Editing a minibinder against PqqD

A methionine projected from the edge of a small sheet in the target, coenzyme PQQ synthesis protein D (PqqD) from Actinomycetes. In the starting model, an 81-residue minibinder paired its strand with this methionine's backbone, while both of its helices touched the side chain. All structures and binding outcomes described here were computed, and none was measured in an assay.

Target sequence: MILALADGVSFRQTNTGLVMLFNRVSGIMYELNETAAEIAKIVADGATRLDELVDRMCVAFDGDSALIGEDTRRFVSDFIKLGIVTAREGED

Starting binder sequence: MNEREFILERLGKGESGSMEIEAKLAKKLVKRFYKEYVERKKKEEGKEELSEEELEEIAEIAFEEGMKKADEEEEKLKKEQ

Modelled complex:
């Protein structure tokens, strides 16, 4: 599974720490928590395999890798349902 | 009508809303900039209506500038404290 931001979705972060996604088609702005922001940052930087995303999340956050992985997959599922991330078939 | 609603949603659990004031300011600025830029573009091109593609482009510009302005205002508040 290869992940990318959906067409029309932008990622921005401020110097003061605000992290947001914006869907210019829908007009919906998403304020992201720390976990969601890191996922969005990685995917916004370029098309990303889901297994690579999980590995990078485990590097970025302290804790049980299995729990981080589960959390990451849940956020990705939510992002896809909201139409802010797209997934295509690929090596996973 | 060239109206576009801007909706602010929060993604994630917990106390991530510490940036709530800046996020609300950003939304307000984005909406204001969007309206201004739509009207400016209509005048420049002599149109009563803009295409959806034009509106999407303006919305993206408004988002970028609204985020920048909100950042600047938050930095000012921190210095005043």
């Amino acid at each position: 599974m290869i992940l990318a931001l959906a067409d029309g979705v932008s990622f921005r972060q401020t110097n003061t720490g605000l992290v947001m996604l914006f869907n210019r088609v829908s007009g919906i702005m998403y304020e992201l928590n720390e976990t969601a922001a890191e996922i969005a940052k990685i995917v916004a930087d370029g098309a990303t395999r889901l297994d690579e995303l999980v590995d990078r999340m485990c590097v970025a956050f302290d804790g049980d890798s299995a729990l981080i992985g589960e959390d990451t997959r849940r956020f990705v599922s939510d992002f896809i349902k909201l139409g802010i991330v797209t997934a295509r078939e690929g090596e996973d | 009508m060239n109206e576009r609603e801007f909706i602010l949603e929060r993604l994630g659990k917990g106390e991530s809303g510490s940036m709530e004031i800046e996020a609300k300011l950003a939304k307000k600025l984005v909406k204001r900039f969007y309206k201004e830029y739509v009207e400016r573009k209509k005048k420049e091109e002599g149109k009563e209506e803009l295409s959806e593609e034009e509106l999407e482009e303006i919305a993206e510009i408004a988002f970028e500038e609204g985020m920048k302005k909100a950042d600047e205002e938050e930095e000012k508040l921190k210095k005043e404290q």

Each trial edited the best binder so far, called the parent, and was compared with it.

Trial 1, Phe63Asp, scored far below the parent. From the binder's second helix, the phenylalanine ring had rested against target Ser10, Arg12, Met20, Phe22 and Met29, the methionine at the sheet's edge. The variant could not be placed reliably on the target. A short, charged aspartate probably could not cover this largely greasy patch, and would be costly to strip of water.

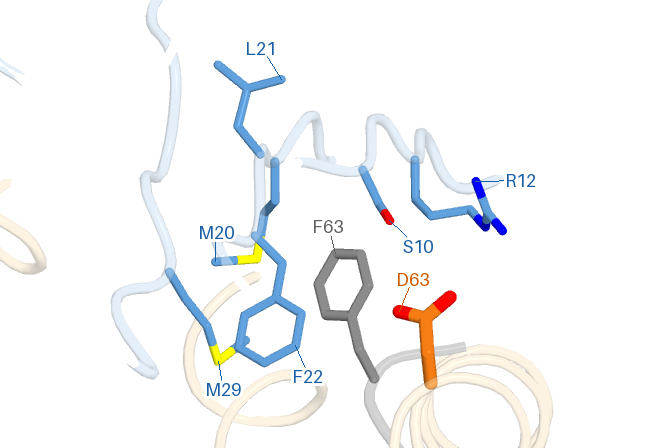
Phe63Asp laid onto the parent's pose near target Arg12, Met20, Phe22 and Met29, with the old side chain gray, the new one orange and target residues blue. The close-ups each come from a single predicted structure, whose polar contacts are dashed; the description keeps to bonds found in a majority of the models.

Trial 2, Ala26Leu + Glu56Arg, came out behind in the prediction. On the first helix, the larger leucine reached target Leu18 and Met20, while arginine on the second helix kept glutamate's contacts with target Arg24 and Val25. However, binder Glu22 lost its hold on target Thr14, Thr16 and Leu18. Leucine may have crowded that neighbor, or arginine may have been repelled by target Arg24; the pair left the cause open.

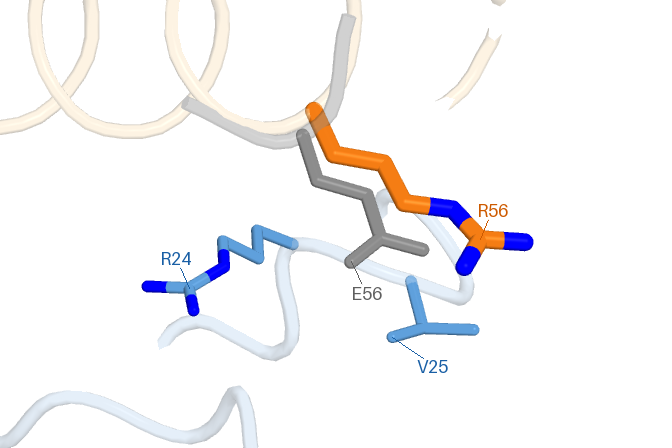
Glu56Arg beside target Arg24 and Val25.

In trial 3, Glu56Gln scored about level with the parent and was not kept. Glutamine lay against target Arg24 and Val25 as glutamate had, suggesting that the negative charge added little despite the nearby arginine.

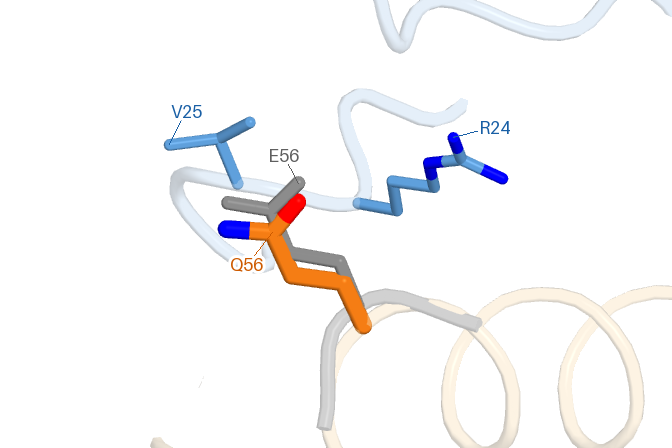
Glu56Gln with target Arg24 and Val25.

Leu8Phe + Met19Glu, trial 4, was computed to be unfavorable. On the strand, phenylalanine preserved leucine's contact with target Met29. The binder's loop methionine had covered target Thr16, Gly17 and Leu18, but glutamate hardly reached them, and binder Met67 also slipped off Leu18. Lost nonpolar cover was a plausible cause, although neither edit was tested alone.

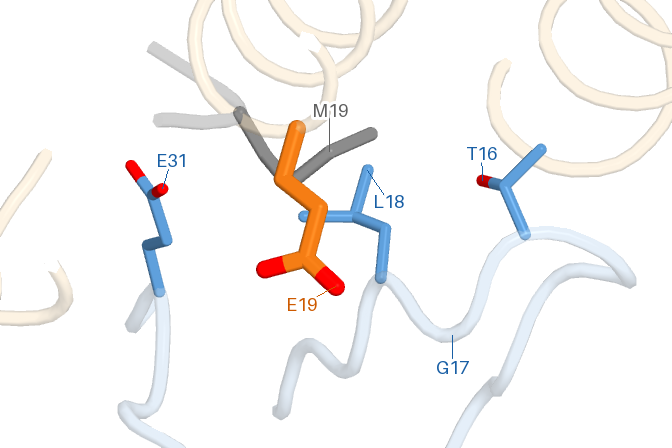
Met19Glu near target Thr16, Gly17, Leu18 and Glu31.

Trial 5, Glu9Lys, left the prediction essentially unchanged, and the parent stayed. Either residue lay across target Ile28 and Tyr30 and made backbone hydrogen bonds to target Met29 and Glu31. Strands pair through their main chains, which may be why a reversed charge was tolerated.

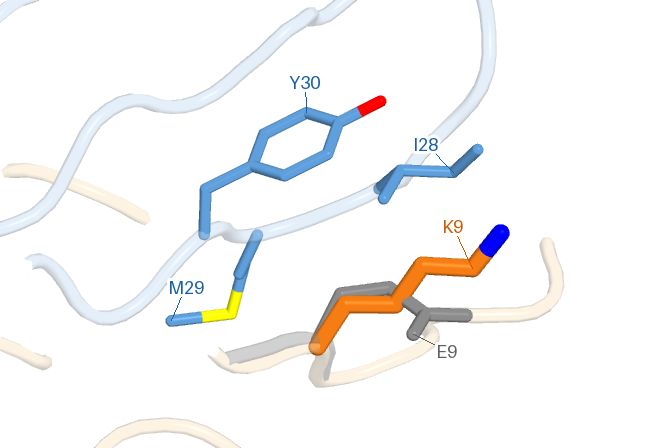
Glu9Lys alongside target Ile28, Met29 and Tyr30.

In trial 6, Met67Trp + Asp71Gln came out far behind in the prediction. On the second helix, methionine had fitted against target Arg12, Leu18 and Met20, and aspartate had hydrogen-bonded to the target loop at Asn15 and Thr16. No dependable arrangement emerged for the variant. The bulky ring, the longer polar side chain or both could have spoiled the fit.

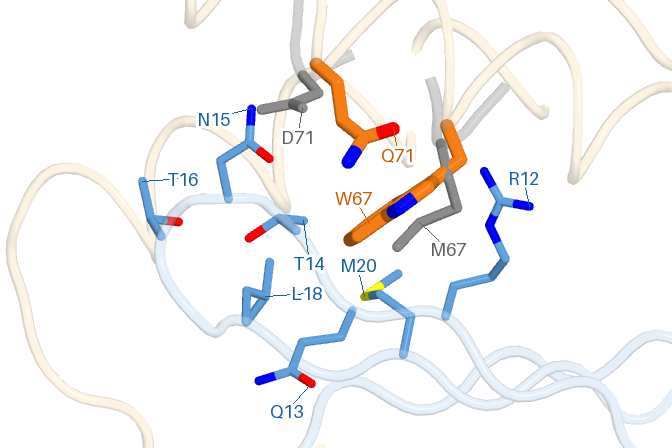
Met67Trp + Asp71Gln with target Arg12, Asn15, Thr16, Leu18 and Met20.

Trial 7, Phe63Gly, was computed to be strongly unfavorable. It removed the ring that had covered target Met20, Phe22 and Met29, and the binder's placement became uncertain. Since glycine is uncharged, the missing ring was the simplest explanation for both this result and the aspartate one, though both replacements also tend to weaken helices.

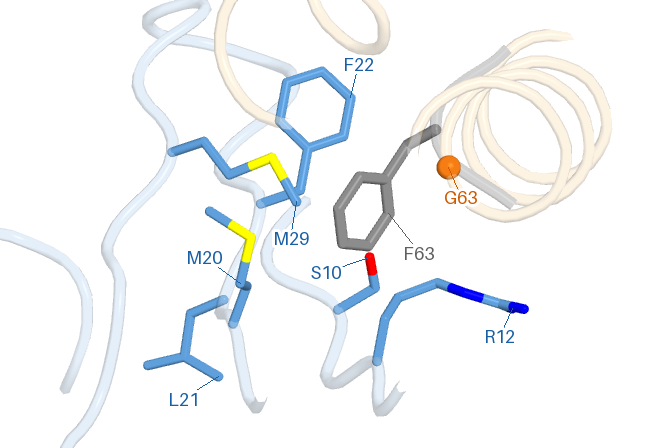
Phe63Gly laid onto the parent's pose near target Arg12, Met20, Phe22 and Met29.

Trial 8, Ile7Glu + Leu11Ile, scored above the parent, and both strand edits were carried forward. Glutamate gave up contact with target Ile28 but kept the backbone bonds to target Gly27 and Met29. The new isoleucine retained leucine's contacts with target Tyr30, Leu32, Phe79 and Leu82 and also reached Phe75. Its branching may have suited this hydrophobic pocket better, but the gain could be assigned only to the pair.

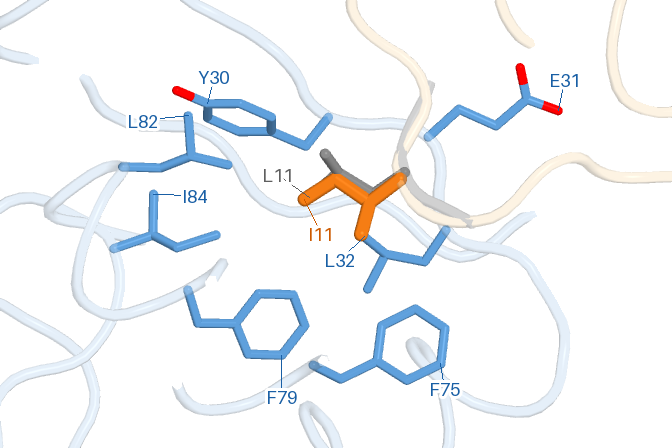
Leu11Ile among target Tyr30, Leu32, Phe75, Phe79 and Leu82.

Glu60Gln, trial 9, came out ahead in the prediction and joined the parent. On the second helix, glutamate had made a hydrogen bond to target Ser10 and a salt bridge to target Arg12; glutamine kept only the hydrogen bond. Elsewhere, binder Glu75 gained contact with target Thr16. A neutral amide may have been cheaper to bury partly, enough to outweigh the lost salt bridge.

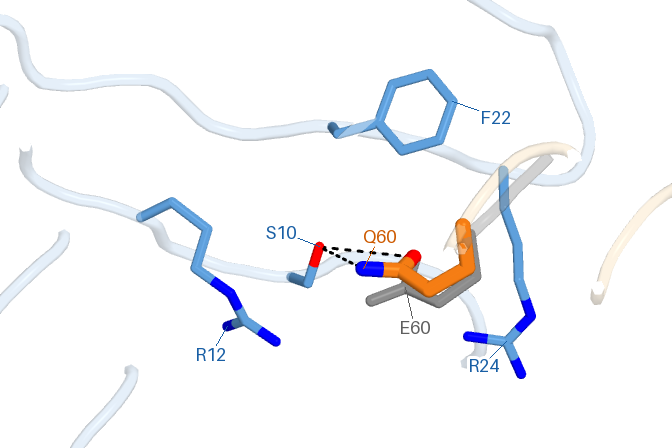
Glu60Gln near target Ser10, Arg12, Phe22 and Arg24.

Trial 10, Lys27Asp + Lys78Thr, scored far below the parent. Aspartate on the first helix still touched target Met29, while threonine on the second lost only a glancing contact with target Thr16. Binder Glu75 also left Thr16, but binder Arg10 gained a salt bridge to target Glu31. These modest shifts did not explain so large a drop.

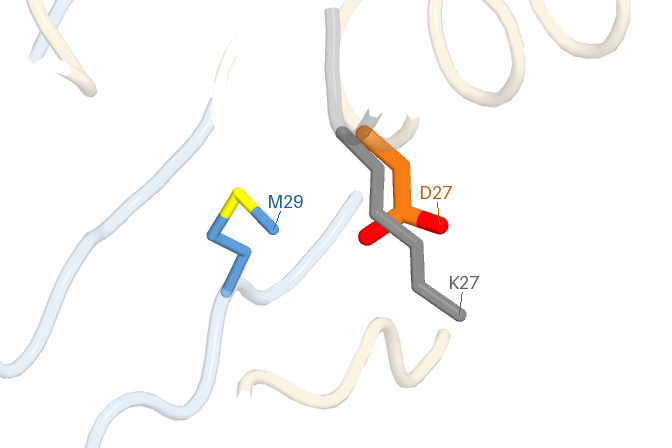
Lys27Asp beside target Met29.

Trial 11 applied Glu56Gln to the updated parent and was again computed to be neutral. Contacts with target Arg24 and Val25 persisted with or without the charge, and glutamate stayed.

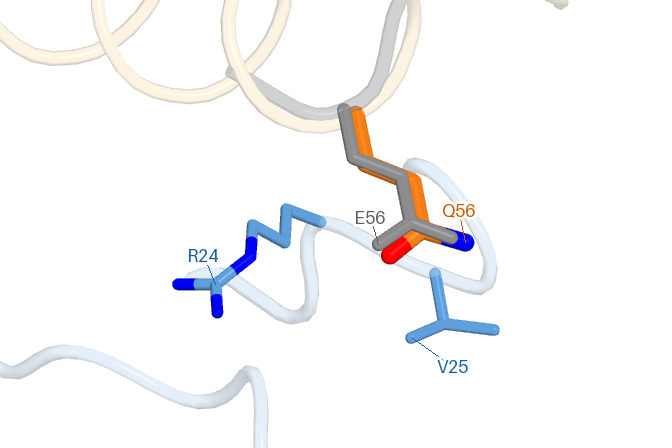
Glu56Gln next to target Arg24 and Val25.

In trial 12, Glu15Ala + Glu22Lys came out behind in the prediction. Binder loop position 15 only brushed the target before and after. On the first helix, Glu22 had hydrogen-bonded to target Thr14 and Thr16 and touched Leu18, whereas lysine bonded only to the backbone of Thr16. A lysine side chain cannot accept hydrogen bonds from threonine hydroxyls, making it the likelier, though unproven, cause.

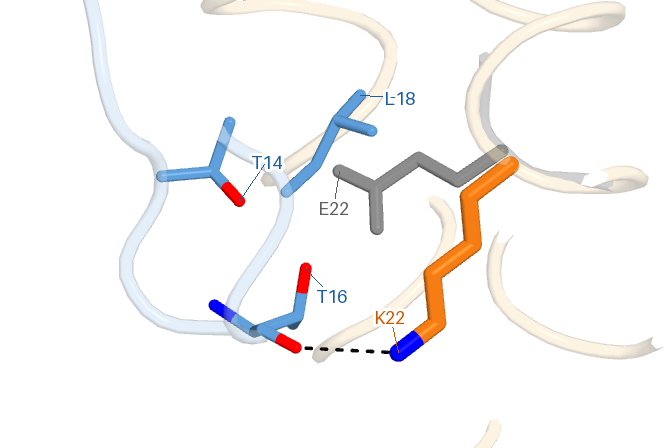
Glu22Lys with target Thr14, Thr16 and Leu18.

Ala23Gly, trial 13, was computed to be highly unfavorable. Alanine's methyl group had sat against target Leu18 and Glu31, which glycine scarcely touched. Binder Glu22 also lost its bond to target Thr14, and binder Met19 its contact with target Thr16. The methyl probably both filled a small gap and steadied the first helix.

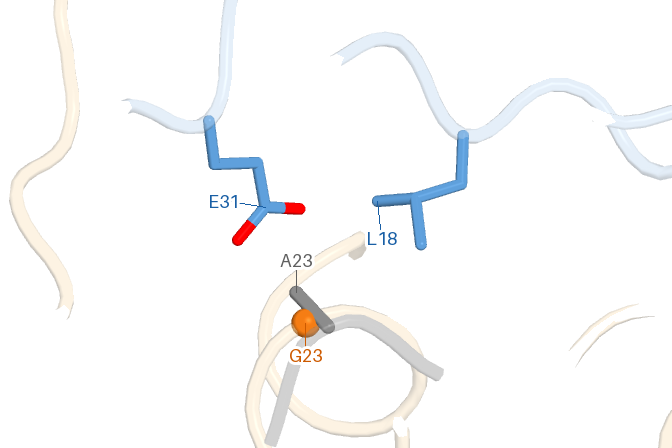
Ala23Gly beside target Leu18 and Glu31.

Trial 14, Glu9His + Met67His, fell far behind in the prediction. The strand glutamate had lain on target Ile28 and Tyr30, and the methionine on target Arg12, Leu18 and Met20, but the variant gave no trustworthy complex for comparison. Because position 9 had tolerated lysine, suspicion fell on the rigid, polar ring at 67, although that edit was not isolated.

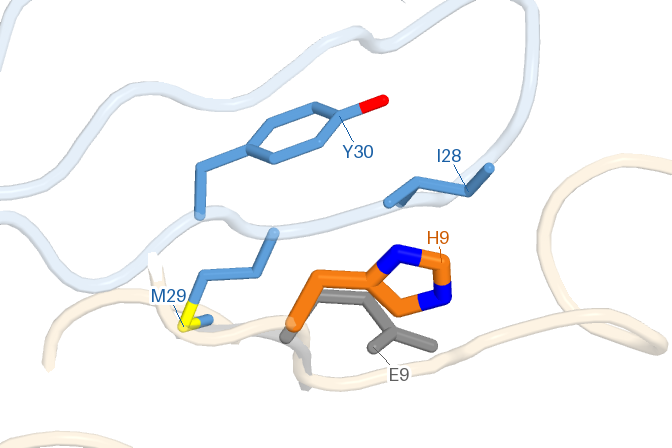
Glu9His alongside target Ile28, Met29 and Tyr30.

Trial 15, Glu9Val, scored about the same as the parent and was set aside. Valine kept the strand pairing and the contacts with target Ile28 and Tyr30. Although it generally suits strands, it found no new partner here.

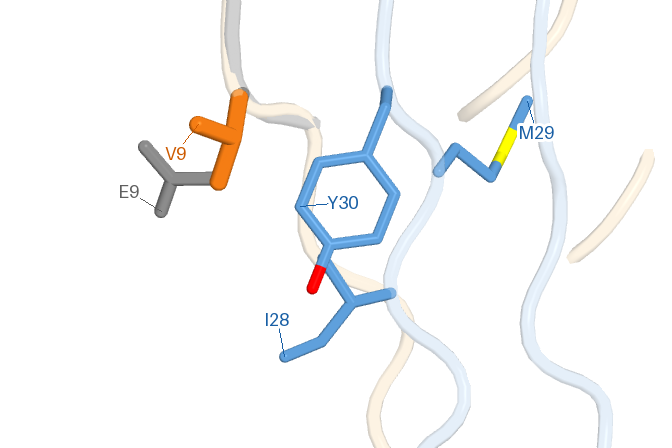
Glu9Val with target Ile28, Met29 and Tyr30.

In trial 16, Asp71Leu scored far below the parent. Aspartate had touched target Thr14 and hydrogen-bonded to both the backbone and side chains of target Asn15 and Thr16. Leucine merely leaned on Thr16. With no polar atoms in its side chain, it probably left the loop's hydrogen-bond donors without a partner.

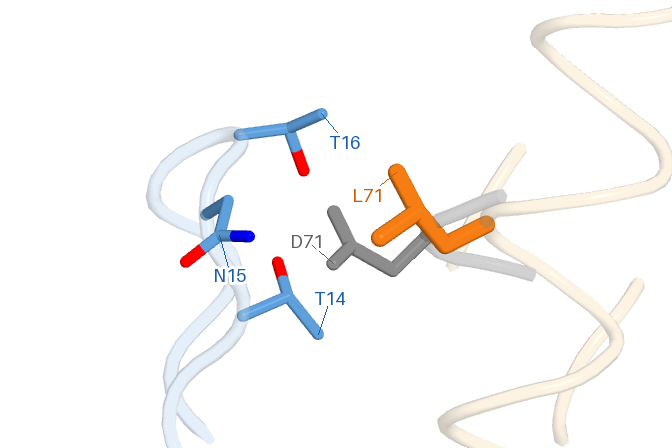
Asp71Leu near target Thr14, Asn15 and Thr16.

Arg4Ile, trial 17, was computed to be favorable and became part of the parent. In the binder's opening loop, arginine had hydrogen-bonded to the backbone of target Val25, while isoleucine only grazed target Arg24, Ser26 and Gly27. The contacts did not account for the gain.

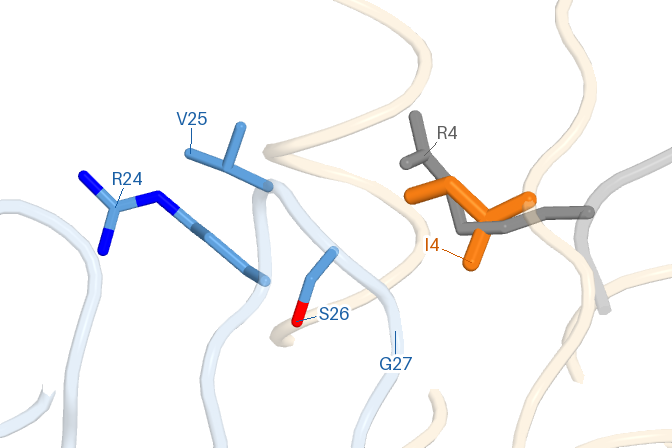
Arg4Ile beside target Arg24, Val25, Ser26 and Gly27.

Trial 18 repeated Glu9Val on this parent, came out about even and was not adopted. The backbone bonds and contacts with target Ile28 and Tyr30 held. Elsewhere, binder Glu15 met target Asn33 and binder Ile11 drew away from target Leu82, with no evident net effect.

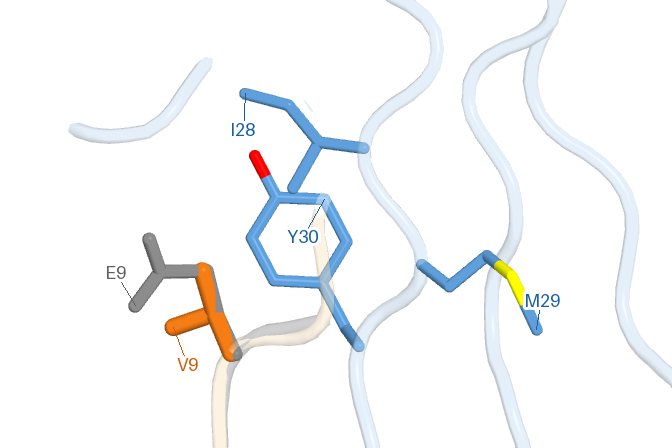
Glu9Val next to target Ile28, Met29 and Tyr30.

Trial 19, Gln60Asp, scored below the parent. The hydrogen bond to target Ser10 survived, but binder Phe6 lost contact with target Gly27, and binder Asp71 lost its bond to the side chain of target Thr16. Together with the glutamate result, this suggested that the position preferred a neutral amide to an acid.

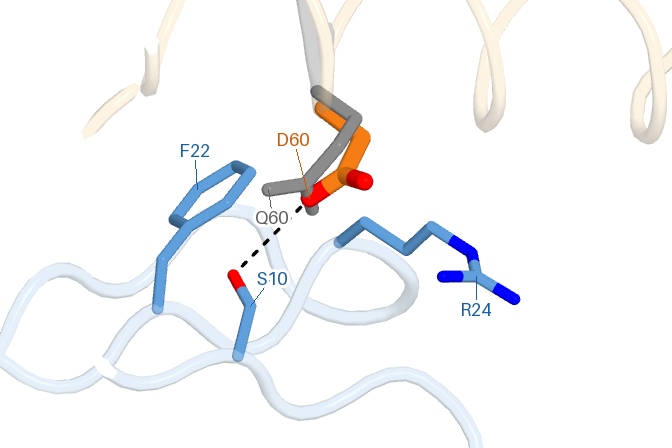
Gln60Asp near target Ser10, Phe22 and Arg24.

The best design overall carried Arg4Ile + Ile7Glu + Leu11Ile + Glu60Gln. It came out far ahead of the starting binder in the prediction, with a confidently modelled interface.

Final binder sequence: MNEIEFELERIGKGESGSMEIEAKLAKKLVKRFYKEYVERKKKEEGKEELSEEELEEIAQIAFEEGMKKADEEEEKLKKEQ

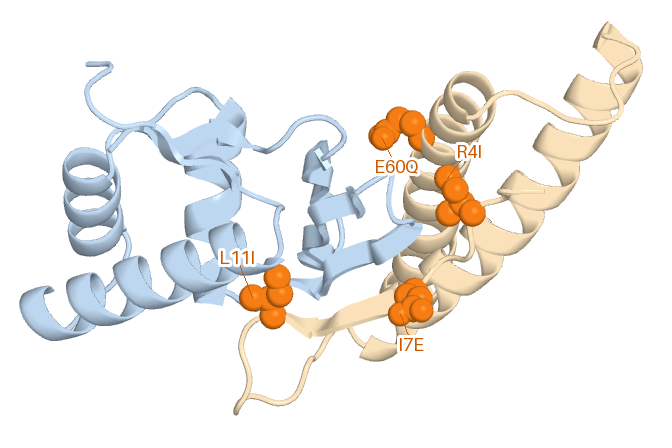
The whole final complex, with the target pale blue, the binder pale orange and the side chains that differ from the start as orange spheres.

The predictions favored a binder whose strand paired with target Gly27, Met29, Glu31 and Asn33 and set a branched hydrophobic residue at position 11 into the pocket by target Phe75 and Phe79. Isoleucine there was favored together with glutamate at 7. Over the target's sheet, they favored an aromatic ring at binder position 63 and alanine at 23, with less direct support for flexible methionines at 19 and 67. Around target Thr14, Asn15 and Thr16, they favored hydrogen-bond acceptors, namely binder Asp71 and probably Glu22. Glutamine was preferred at binder position 60 and isoleucine at 4, while 9 tolerated lysine or valine and 56 tolerated glutamine.

In the binder, the predictions argued against glycine at 23 or 63, an acid at 60 or 63, and leucine at 71. On the weaker evidence of paired edits, they also discouraged rings at 67, glutamate at 19, lysine at 22, and the combinations Ala26Leu + Glu56Arg and Lys27Asp + Lys78Thr.